# Mutations in a minibinder against a SpoIIAA-like protein

The target is a SpoIIAA-like protein from *Pseudooceanicola nitratireducens*.

Target sequence: MDLSFPSAGIALLQIRKAPDRAAGEAMVTRIRERVIAGEVRGLVLDLSEQLSSALTGALARNLLTMVDGRLARDLGADQVLPLVIAAPPGSFGHGIGRMIVGHSYGLTRLKVCQFDTLPDAMAWLRDHASG

Starting binder sequence: MSEEERERRRQHELDVKSLRLMLEEVEKEIAGASEEEARELVEDFVEYVVAHFRALYGDELSEEEIREAALELLKSDPVFRRIYEMYMRFLAQS

Here is the predicted structure of the unmutated complex.
């Protein structure tokens, strides 16, 4: 799991291997702190190199629910955090991304979208995360 | 057929391709797993399939209808038949 900040207000998380629960929760906490501080206004999840572990779906569902609940406490009523997914069609990461979109149904603070490529995800986020 | 329906079919086909790749990993993990671990892996994979249908139909179908659609895919597609049979066996044991 690699976290970087390729442009102002955007956090990029690149995943090759599913994190264990503790590592996932720690990463969510780091990102959440920056969101609260106004330093991150959009998150890109790059799954283009995701290669392993069918168990990542359950971890992702739990993390999404926890993040949305915490953001509901921390953000104003009109504030939403875009979470965009980049994964090639028909890849393993595509399936993980579709699962995340499915689990995002009904969330109030996370806006989840999926794109075929990282450049498309980044372009969309720049257009929609700037205030 | 609407543009929305064509896009939904395209997305479903891509999702099934991805689910087949995910199944390959699940089956590798099952091969070395205890009965309890295998049950968890199978149940998690079924939830992946459910999430796929929720992403496609969450605005139109109830959670019960979505789960039924997911199970029908697993039952009807020979690639997923073994995982479906394992799932049904584990449910009967509960």
């Amino acid at each position: 799991m690699d976290l970087s900040f390729p442009s102002a207000g955007i956090a990029l998380l690149q995943i090759r291997k599913a994190p264990d629960r503790a590592a996932g929760e720690a990463m969510v906490t780091r990102i959440r702190e920056r969101v609260i501080a106004g330093e991150v206004r959009g998150l890109v999840l790059d799954l283009s190199e995701q290669l392993s572990s069918a168990l990542t779906g359950a971890l992702a569902r739990n993390l999404l629910t926890m993040v949305d609940g915490r953001l509901a406490r921390d953000l104003g009523a009109d504030q939403v955090l875009p979470l965009v997914i980049a994964a090639p069609p028909g890849s393993f990461g595509h399936g993980i991304g579709r699962m995340i979109v499915g689990h995002s149904y009904g969330l109030t603070r996370l806006k989840v979208c999926q794109f075929d490529t990282l450049p498309d995800a980044m372009a969309w986020l720049r257009d929609h995360a700037s205030g | 057929m609407s543009e929305e329906e064509r896009e939904r079919r395209r997305q479903h086909e891509l999702d099934v391709k991805s689910l087949r790749l995910m199944l390959e990993e699940v089956e590798k993990e099952i091969a070395g797993a205890s009965e309890e671990e295998a049950r968890e892996l199978v149940e998690d994979f079924v939830e992946y399939v459910v999430a796929h249908f929720r992403a496609l139909y969450g605005d139109e179908l109830s959670e019960e209808e979505i789960r039924e659609a997911a199970l029908e895919l697993l039952k009807s597609d020979p690639v997923f038949r073994r995982i479906y049979e394992m799932y049904m066996r584990f449910l009967a044991q509960s």

All structures here are predicted, and the binding outcomes are computed from their interfaces rather than measured.

## Round 1: Glu24→Lys and Glu25→Ala

Glu24→Lys and Glu25→Ala, in binder helix 1, are together predicted to be neutral, and the starting design remains the incumbent. Position 24 has no stable target contact with either charge. Binder Glu25 only grazes target Leu51, Ser52 and Phe92, and alanine only grazes target Ser53, so there appears to be little to lose. Elsewhere, binder Tyr48 loses contact with target Ile96.

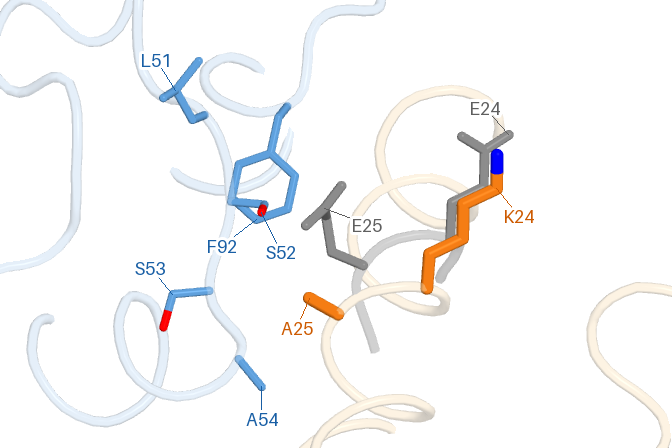
Glu24→Lys and Glu25→Ala, with old side chains in gray, new ones in orange, and target Leu51, Ser52, Ser53, Ala54 and Phe92 in blue. Here and below, any dashes link polar atoms that lie close in one sampled model; the discussion ignores those that don't recur across predictions.

## Round 2: Ala55→Gln

Ala55→Gln, in helix 2, is predicted to be deleterious and is discarded. The alanine methyl rests against target Val101, whereas the glutamine variant cannot be placed reliably on the target. A longer, polar side chain may not fit this close nonpolar contact.

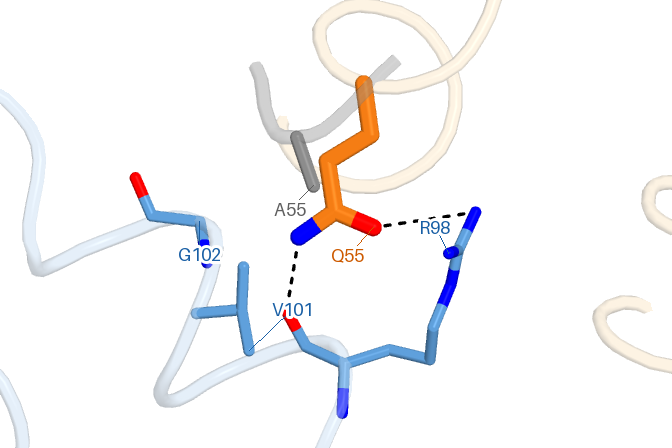
Ala55→Gln with target Arg98, Val101 and Gly102.

## Round 3: Glu47→Asp

Glu47→Asp, in helix 2, gives a predicted gain and becomes the incumbent. Glutamate makes only marginal contact with target Arg61, while aspartate forms a salt bridge with it. The charge is unchanged, so the shorter side chain probably positions the carboxylate better. Binder Tyr48 also gains hydrogen bonds to the target backbone at Gly95 and Ile96. Binder His52 now bonds to that glycine's backbone too, while binder Met22 loses its packing there.

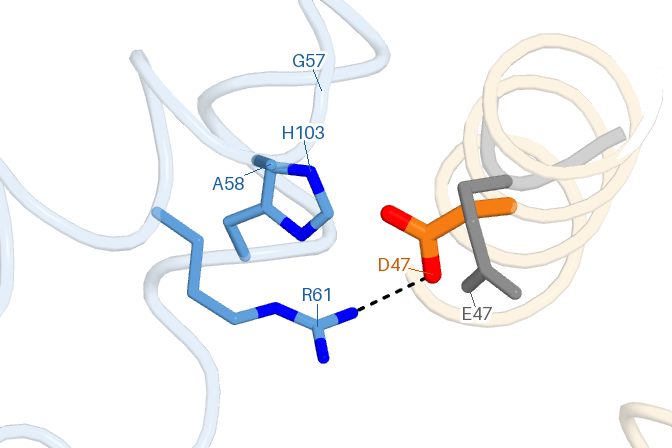
Glu47→Asp with target Gly57, Ala58, Arg61 and His103.

## Round 4: Leu41→Ile

With Leu41→Ile, in helix 2, computed binding goes up, and the mutation is carried forward. Neither residue makes a lasting contact with the target, so the contacts do not explain the gain. An effect on the binder's internal packing is one possibility.

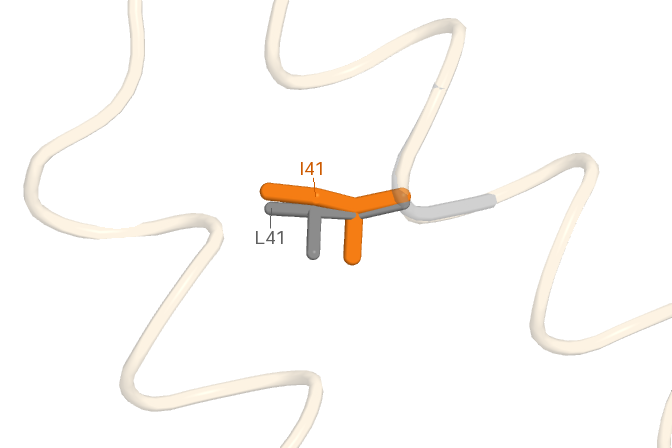
Leu41→Ile, with no target residue near enough to be drawn.

## Round 5: Leu21→Trp and Met22→Asp

Leu21→Trp and Met22→Asp, in helix 1, produce a large predicted loss, and the incumbent stands. Binder Leu21 lies against target Ser91 and Phe92; tryptophan keeps both and reaches target Gly90. Binder Met22 also meets target Phe92, but aspartate merely skims target Ser53 and Gly95. A charge beside this hydrophobic patch could be costly, as could the bulk of the indole, and the pair does not separate these effects.

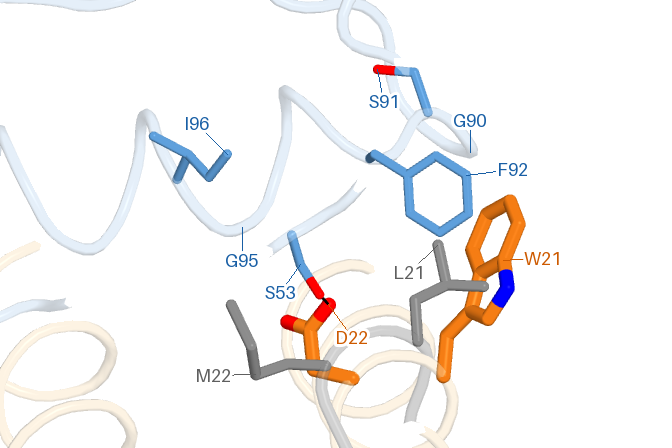
Leu21→Trp and Met22→Asp with target Ser53, Gly90, Ser91, Phe92, Gly95 and Ile96.

## Round 6: Leu21→Tyr

Leu21→Tyr comes out far behind in the prediction and is dropped. Leucine fits against target Ser91 and Phe92, while tyrosine leaves the complex without a dependable modelled arrangement. A change at position 21 alone is therefore enough for a large loss, which suggests that the site suits an aliphatic side chain better than a large ring.

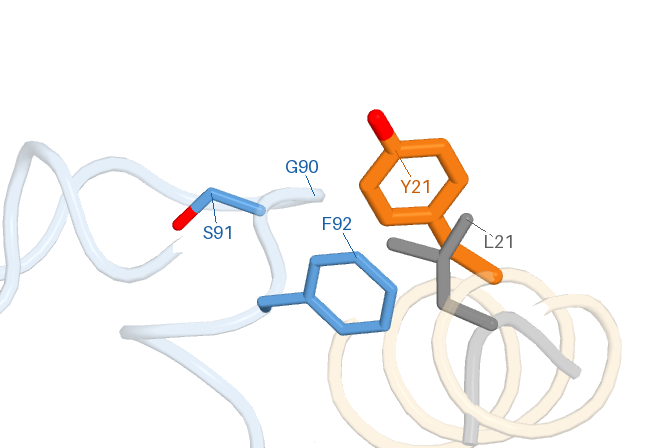
Leu21→Tyr with target Gly90, Ser91 and Phe92.

## Round 7: His52→Val

His52→Val, in helix 2, is predicted to be beneficial and joins the incumbent. Histidine contacts target Gly95, Arg98 and Met99 and hydrogen-bonds to the glycine's backbone. Valine retains only the packing against target Arg98 and Met99. A compact nonpolar group may suit the methionine and the arginine's aliphatic stem well enough to outweigh the lost bond. Binder Ala51 also gains contact with target His103, and binder Asp59 forms a hydrogen bond to target Tyr105.

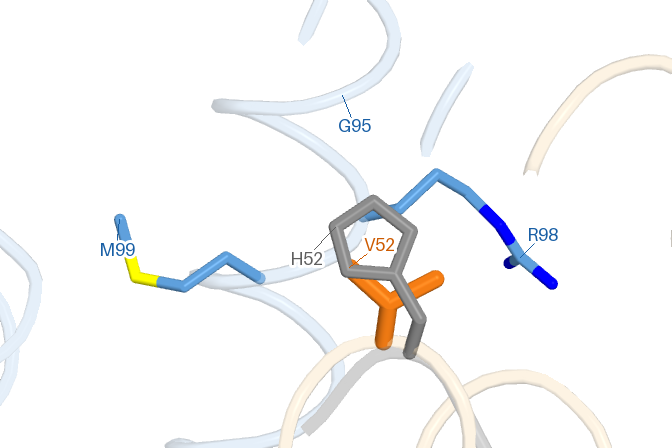
His52→Val with target Gly95, Arg98 and Met99.

## Round 8: Leu21→Lys and Met22→Trp

Computed binding goes down sharply with Leu21→Lys and Met22→Trp, and neither is kept. Lysine trades leucine's packing against target Ser91 and Phe92 for a hydrogen bond to the target Gly90 backbone. Tryptophan meets target Ser53 and Ile96 in place of Phe92. Binder Asp15 and Ser18 lose hydrogen bonds to target His94 and Ser91, respectively, and binder Lys17 leaves target Gly90. Uncovering the phenylalanine and unsettling helix 1 plausibly explain the loss.

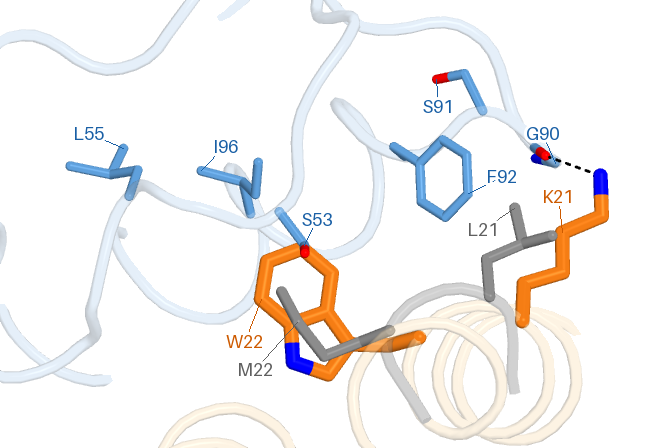
Leu21→Lys and Met22→Trp with target Ser53, Leu55, Gly90, Ser91, Phe92 and Ile96.

## Round 9: Leu14→Pro

Leu14→Pro, in helix 1, comes out about level in the prediction, leaving the incumbent in place. Proline gives up leucine's contact with target Pro89, and binder Gln11 disengages from target His94 and Arg98. Binder Asp15 exchanges its hydrogen bond to target His94 for packing and bonds to the target Gly90 backbone. This rearrangement may compensate for a residue that usually disrupts helices.

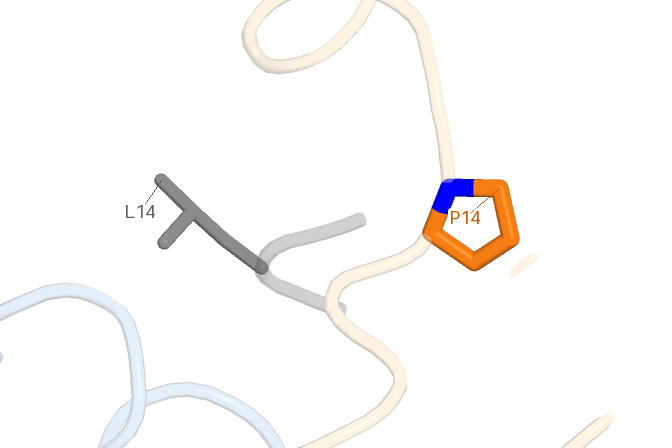
Leu14→Pro, with the old binder overlaid on the new pose and no target residue near enough to be drawn.

## Round 10: Ala55→Gln

Ala55→Gln, now tested on the current incumbent, gives a large predicted loss and is rejected. Alanine here sits against both target Arg98 and Val101, and glutamine again yields no trustworthy placement. Losses in two backgrounds support the inference that this position has little spare room.

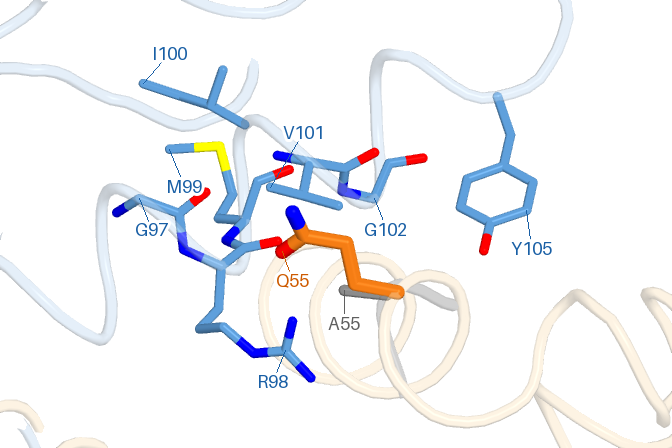
The Ala55→Gln variant overlaid on the earlier design's pose, with target Gly97 through Gly102 and Tyr105.

## Round 11: Val52→Ala and Ala55→Ile

Val52→Ala with Ala55→Ile is predicted to be strongly deleterious, so the incumbent holds. Where valine meets target Arg98 and Met99, alanine only brushes the arginine. Isoleucine at 55 keeps target Arg98 and Val101 and adds Gly102. Binder Met22 and Tyr48 gain contacts, but binder Gln11 and Asp15 lose their hydrogen bonds to target His94. A gap at 52, crowding at 55, or both could be responsible.

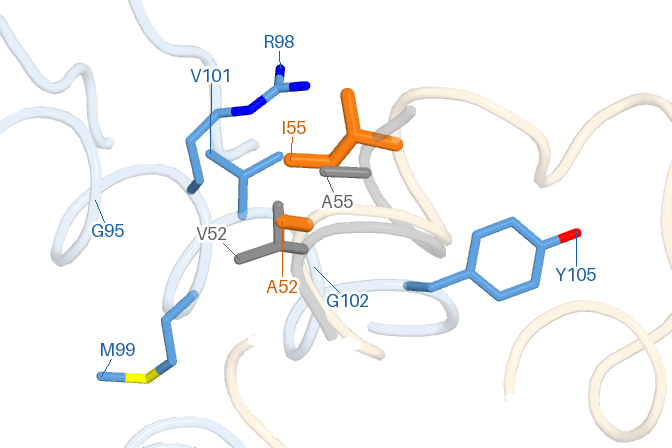
Val52→Ala and Ala55→Ile with target Gly95, Arg98, Met99, Val101, Gly102 and Tyr105.

## Round 12: Gln11→Tyr and Leu14→Gln

Gln11→Tyr and Leu14→Gln, in helix 1, leave computed binding essentially unchanged and are not adopted. Binder Gln11 hydrogen-bonds to target His94 and lies along target Arg98, whereas tyrosine bonds to the arginine. Glutamine at 14 preserves the contact with target Pro89. Binder Asp15, Ser18 and Tyr48 also lose hydrogen bonds, which suggests that these polar contacts are dispensable or replaceable.

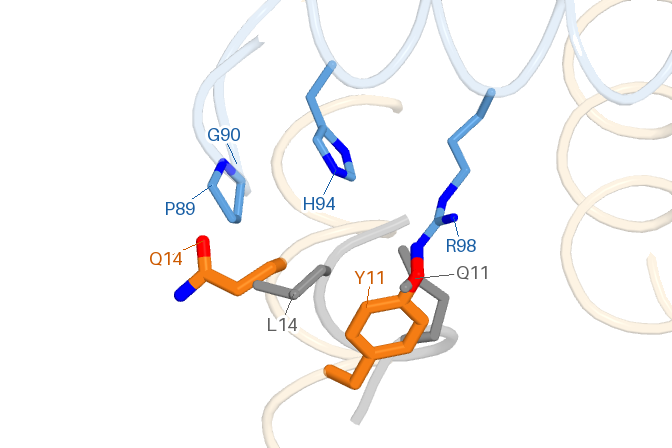
Gln11→Tyr and Leu14→Gln with target Pro89, Gly90, His94 and Arg98.

## Round 13: Arg54→Tyr

Arg54→Tyr, in helix 2, comes out behind in the prediction, and arginine stays. Both side chains rest against target Gly102 and Tyr105, but only arginine hydrogen-bonds to the glycine's backbone. Its flexible chain probably delivers a donor to a spot that the rigid phenol cannot reach.

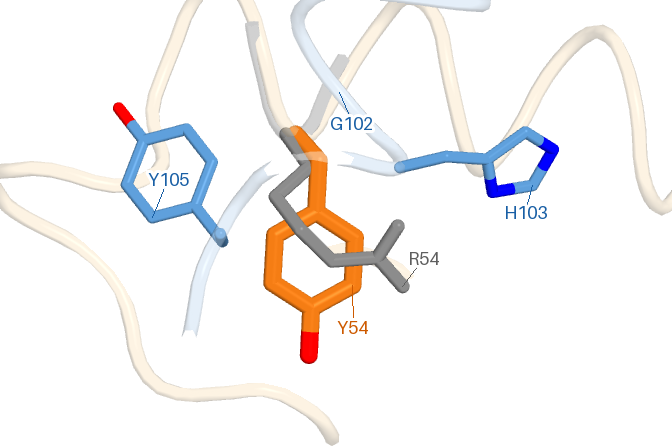
Arg54→Tyr with target Gly102, His103 and Tyr105.

## Round 14: Asp15→Ala and Leu56→Pro

Asp15→Ala in helix 1 and Leu56→Pro in helix 2 bring a predicted loss and are set aside. Alanine removes the salt bridge with target Arg98 and the hydrogen bond to target His94. Position 56 has only faint contact with target Arg98 either way, but proline may distort the helix end: nearby binder Arg54 and Asp59 lose their hydrogen bonds. New links from binder Arg10 to target Asp116 and from the binder Ala55 backbone to target Tyr105 do not compensate. Either mutation could cause the loss.

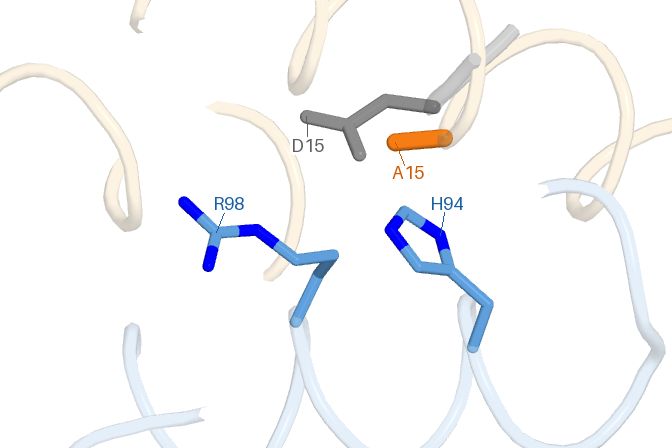
Asp15→Ala with target His94 and Arg98.

## Round 15: Leu14→Ile and Glu29→Gln

Leu14→Ile and Glu29→Gln, in helix 1, come out ahead in the prediction, and both enter the incumbent. Isoleucine keeps target Pro89 and adds target His94, while position 29 remains at the fringe near target Ser53. Binder Ser18 gains a hydrogen bond to the target Gly90 backbone, although binder Gln11 and Tyr48 lose hydrogen bonds and binder Glu25 loses packing against target Phe92. The branched isoleucine may fit better, but removing the charge at 29 could also contribute.

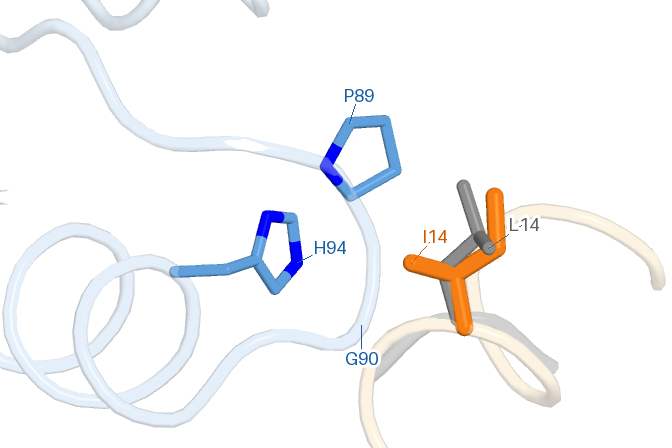
Leu14→Ile with target Pro89, Gly90 and His94.

## Round 16: Tyr48→Ile and Glu60→Asp

Tyr48→Ile in helix 2 and Glu60→Asp in the following loop yield a predicted gain and are both retained. Tyrosine contacts target Gly95 and Met99; isoleucine contacts target Leu55, Gly57 and Met99. Binder Ser18 loses its hydrogen bond to target Gly95 but settles against target Gly90 and His94, and binder Met22 regains target Gly95. The smaller hydrophobic residue may let both helices seat more closely. Position 60 has no persistent target contact before or after, though an indirect contribution cannot be excluded.

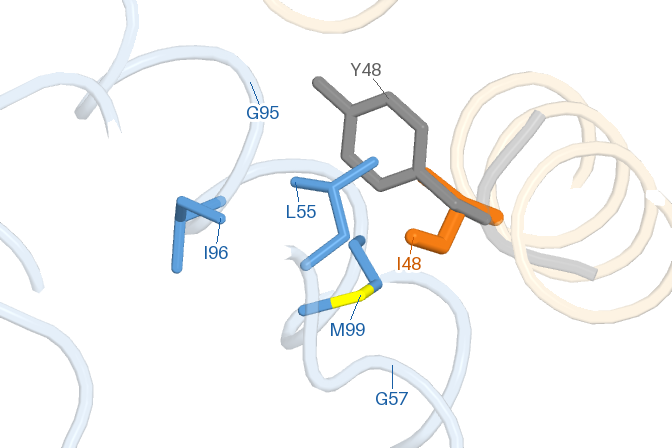
Tyr48→Ile with target Leu55, Gly57, Gly95, Ile96 and Met99.

## Round 17: Gln11→Glu and Glu25→Ala

Gln11→Glu with Glu25→Ala is predicted to be neutral, and the incumbent is unchanged. Glutamate at 11 loses glutamine's contact with target Arg98 despite its complementary charge. Binder Glu25 now lies against target Ser52, Ser53 and Phe92, and alanine keeps only the phenylalanine. The lost contacts appear to matter little.

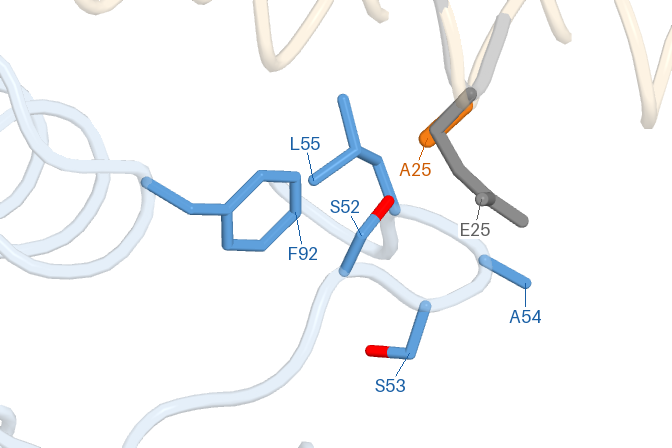
Glu25→Ala with target Ser52, Ser53, Ala54, Leu55 and Phe92.

## Round 18: Asp47→Gln and Gly58→Trp

Computed binding holds roughly steady with Asp47→Gln and Gly58→Trp, and neither is carried forward. Glutamine forfeits the salt bridge with target Arg61. In the binder loop, tryptophan lies against target Tyr105, which glycine hardly reaches, while binder Asp59 loses its hydrogen bond there. Binder Val26 and Ala55 lose packing against target Leu55 and Arg98, respectively. The new aromatic contact may offset these losses, but neither mutation is tested alone.

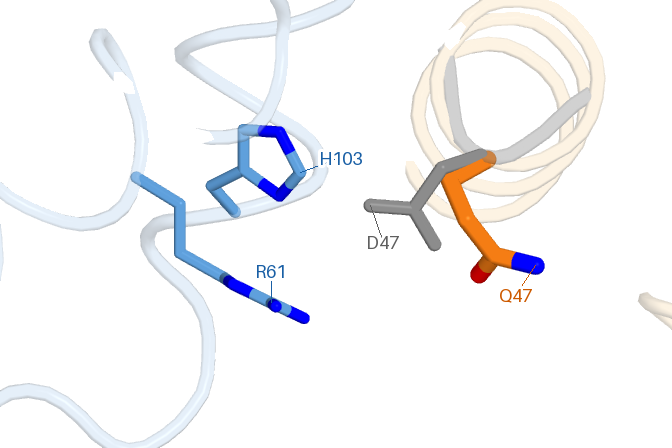
Asp47→Gln with target Arg61 and His103.

## Round 19: Lys17→Ser

Lys17→Ser, in helix 1, gives no clear predicted gain or loss, so lysine remains. Its packing against target Gly90 shrinks to a glancing contact with serine, and binder Ser18 also loses packing there. The long side chain at 17 seems to add little.

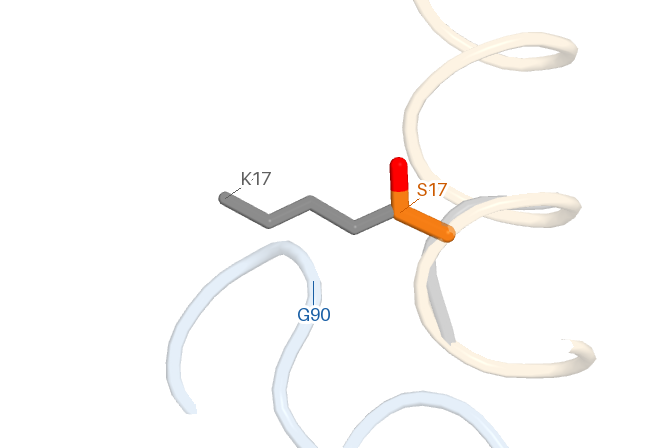
Lys17→Ser with target Gly90.

## The final design

The overall best is the incumbent from round 16, which comes out far ahead of the start in the prediction and has a confidently modelled interface. It carries Leu14→Ile, Glu29→Gln, Leu41→Ile, Glu47→Asp, Tyr48→Ile, His52→Val and Glu60→Asp.

Final binder sequence: MSEEERERRRQHEIDVKSLRLMLEEVEKQIAGASEEEAREIVEDFVDIVVAVFRALYGDDLSEEEIREAALELLKSDPVFRRIYEMYMRFLAQS

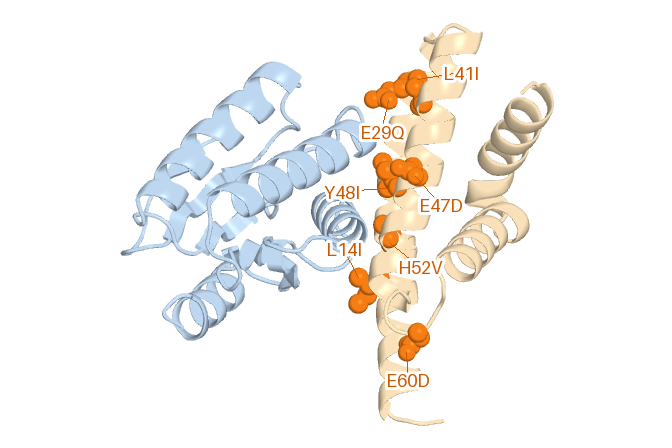
The final complex, with the target in pale blue, the binder in pale orange and side chains that differ from the start as orange spheres.

## What this target wants from a binder

The predictions favor two helices presenting moderately sized hydrophobic side chains. Binder Leu21 and Met22 cover target Phe92, while binder Ile48 and Val52 meet target Met99. Binder Ala55 provides a small residue against target Arg98 and Val101. Binder Ile14 fits against target Pro89 and His94, although this position is tolerant. The isoleucines at 14 and 48 each arrive with a second mutation, so their individual benefits are inferred.

Around this core, the predictions favor well-placed polar groups: binder Asp47 opposite target Arg61, binder Arg54 bonding to the target Gly102 backbone, and probably binder Asp15 opposite target Arg98. Binder positions 11, 17, 24 and 25 accept the substitutions tried, and isoleucine is preferred to leucine at 41 for reasons the contacts do not reveal.

The predictions disfavor aromatic or charged replacements in the binder's Leu21 and Met22 pair, larger side chains at 55, and tyrosine at 54. Alanine at 15 or 52 and proline at 56 are also suspect, though each appears only in a losing pair. Overall, the modelled interface appears to reward a close hydrophobic fit more than added bulk or extra hydrogen bonds at its center.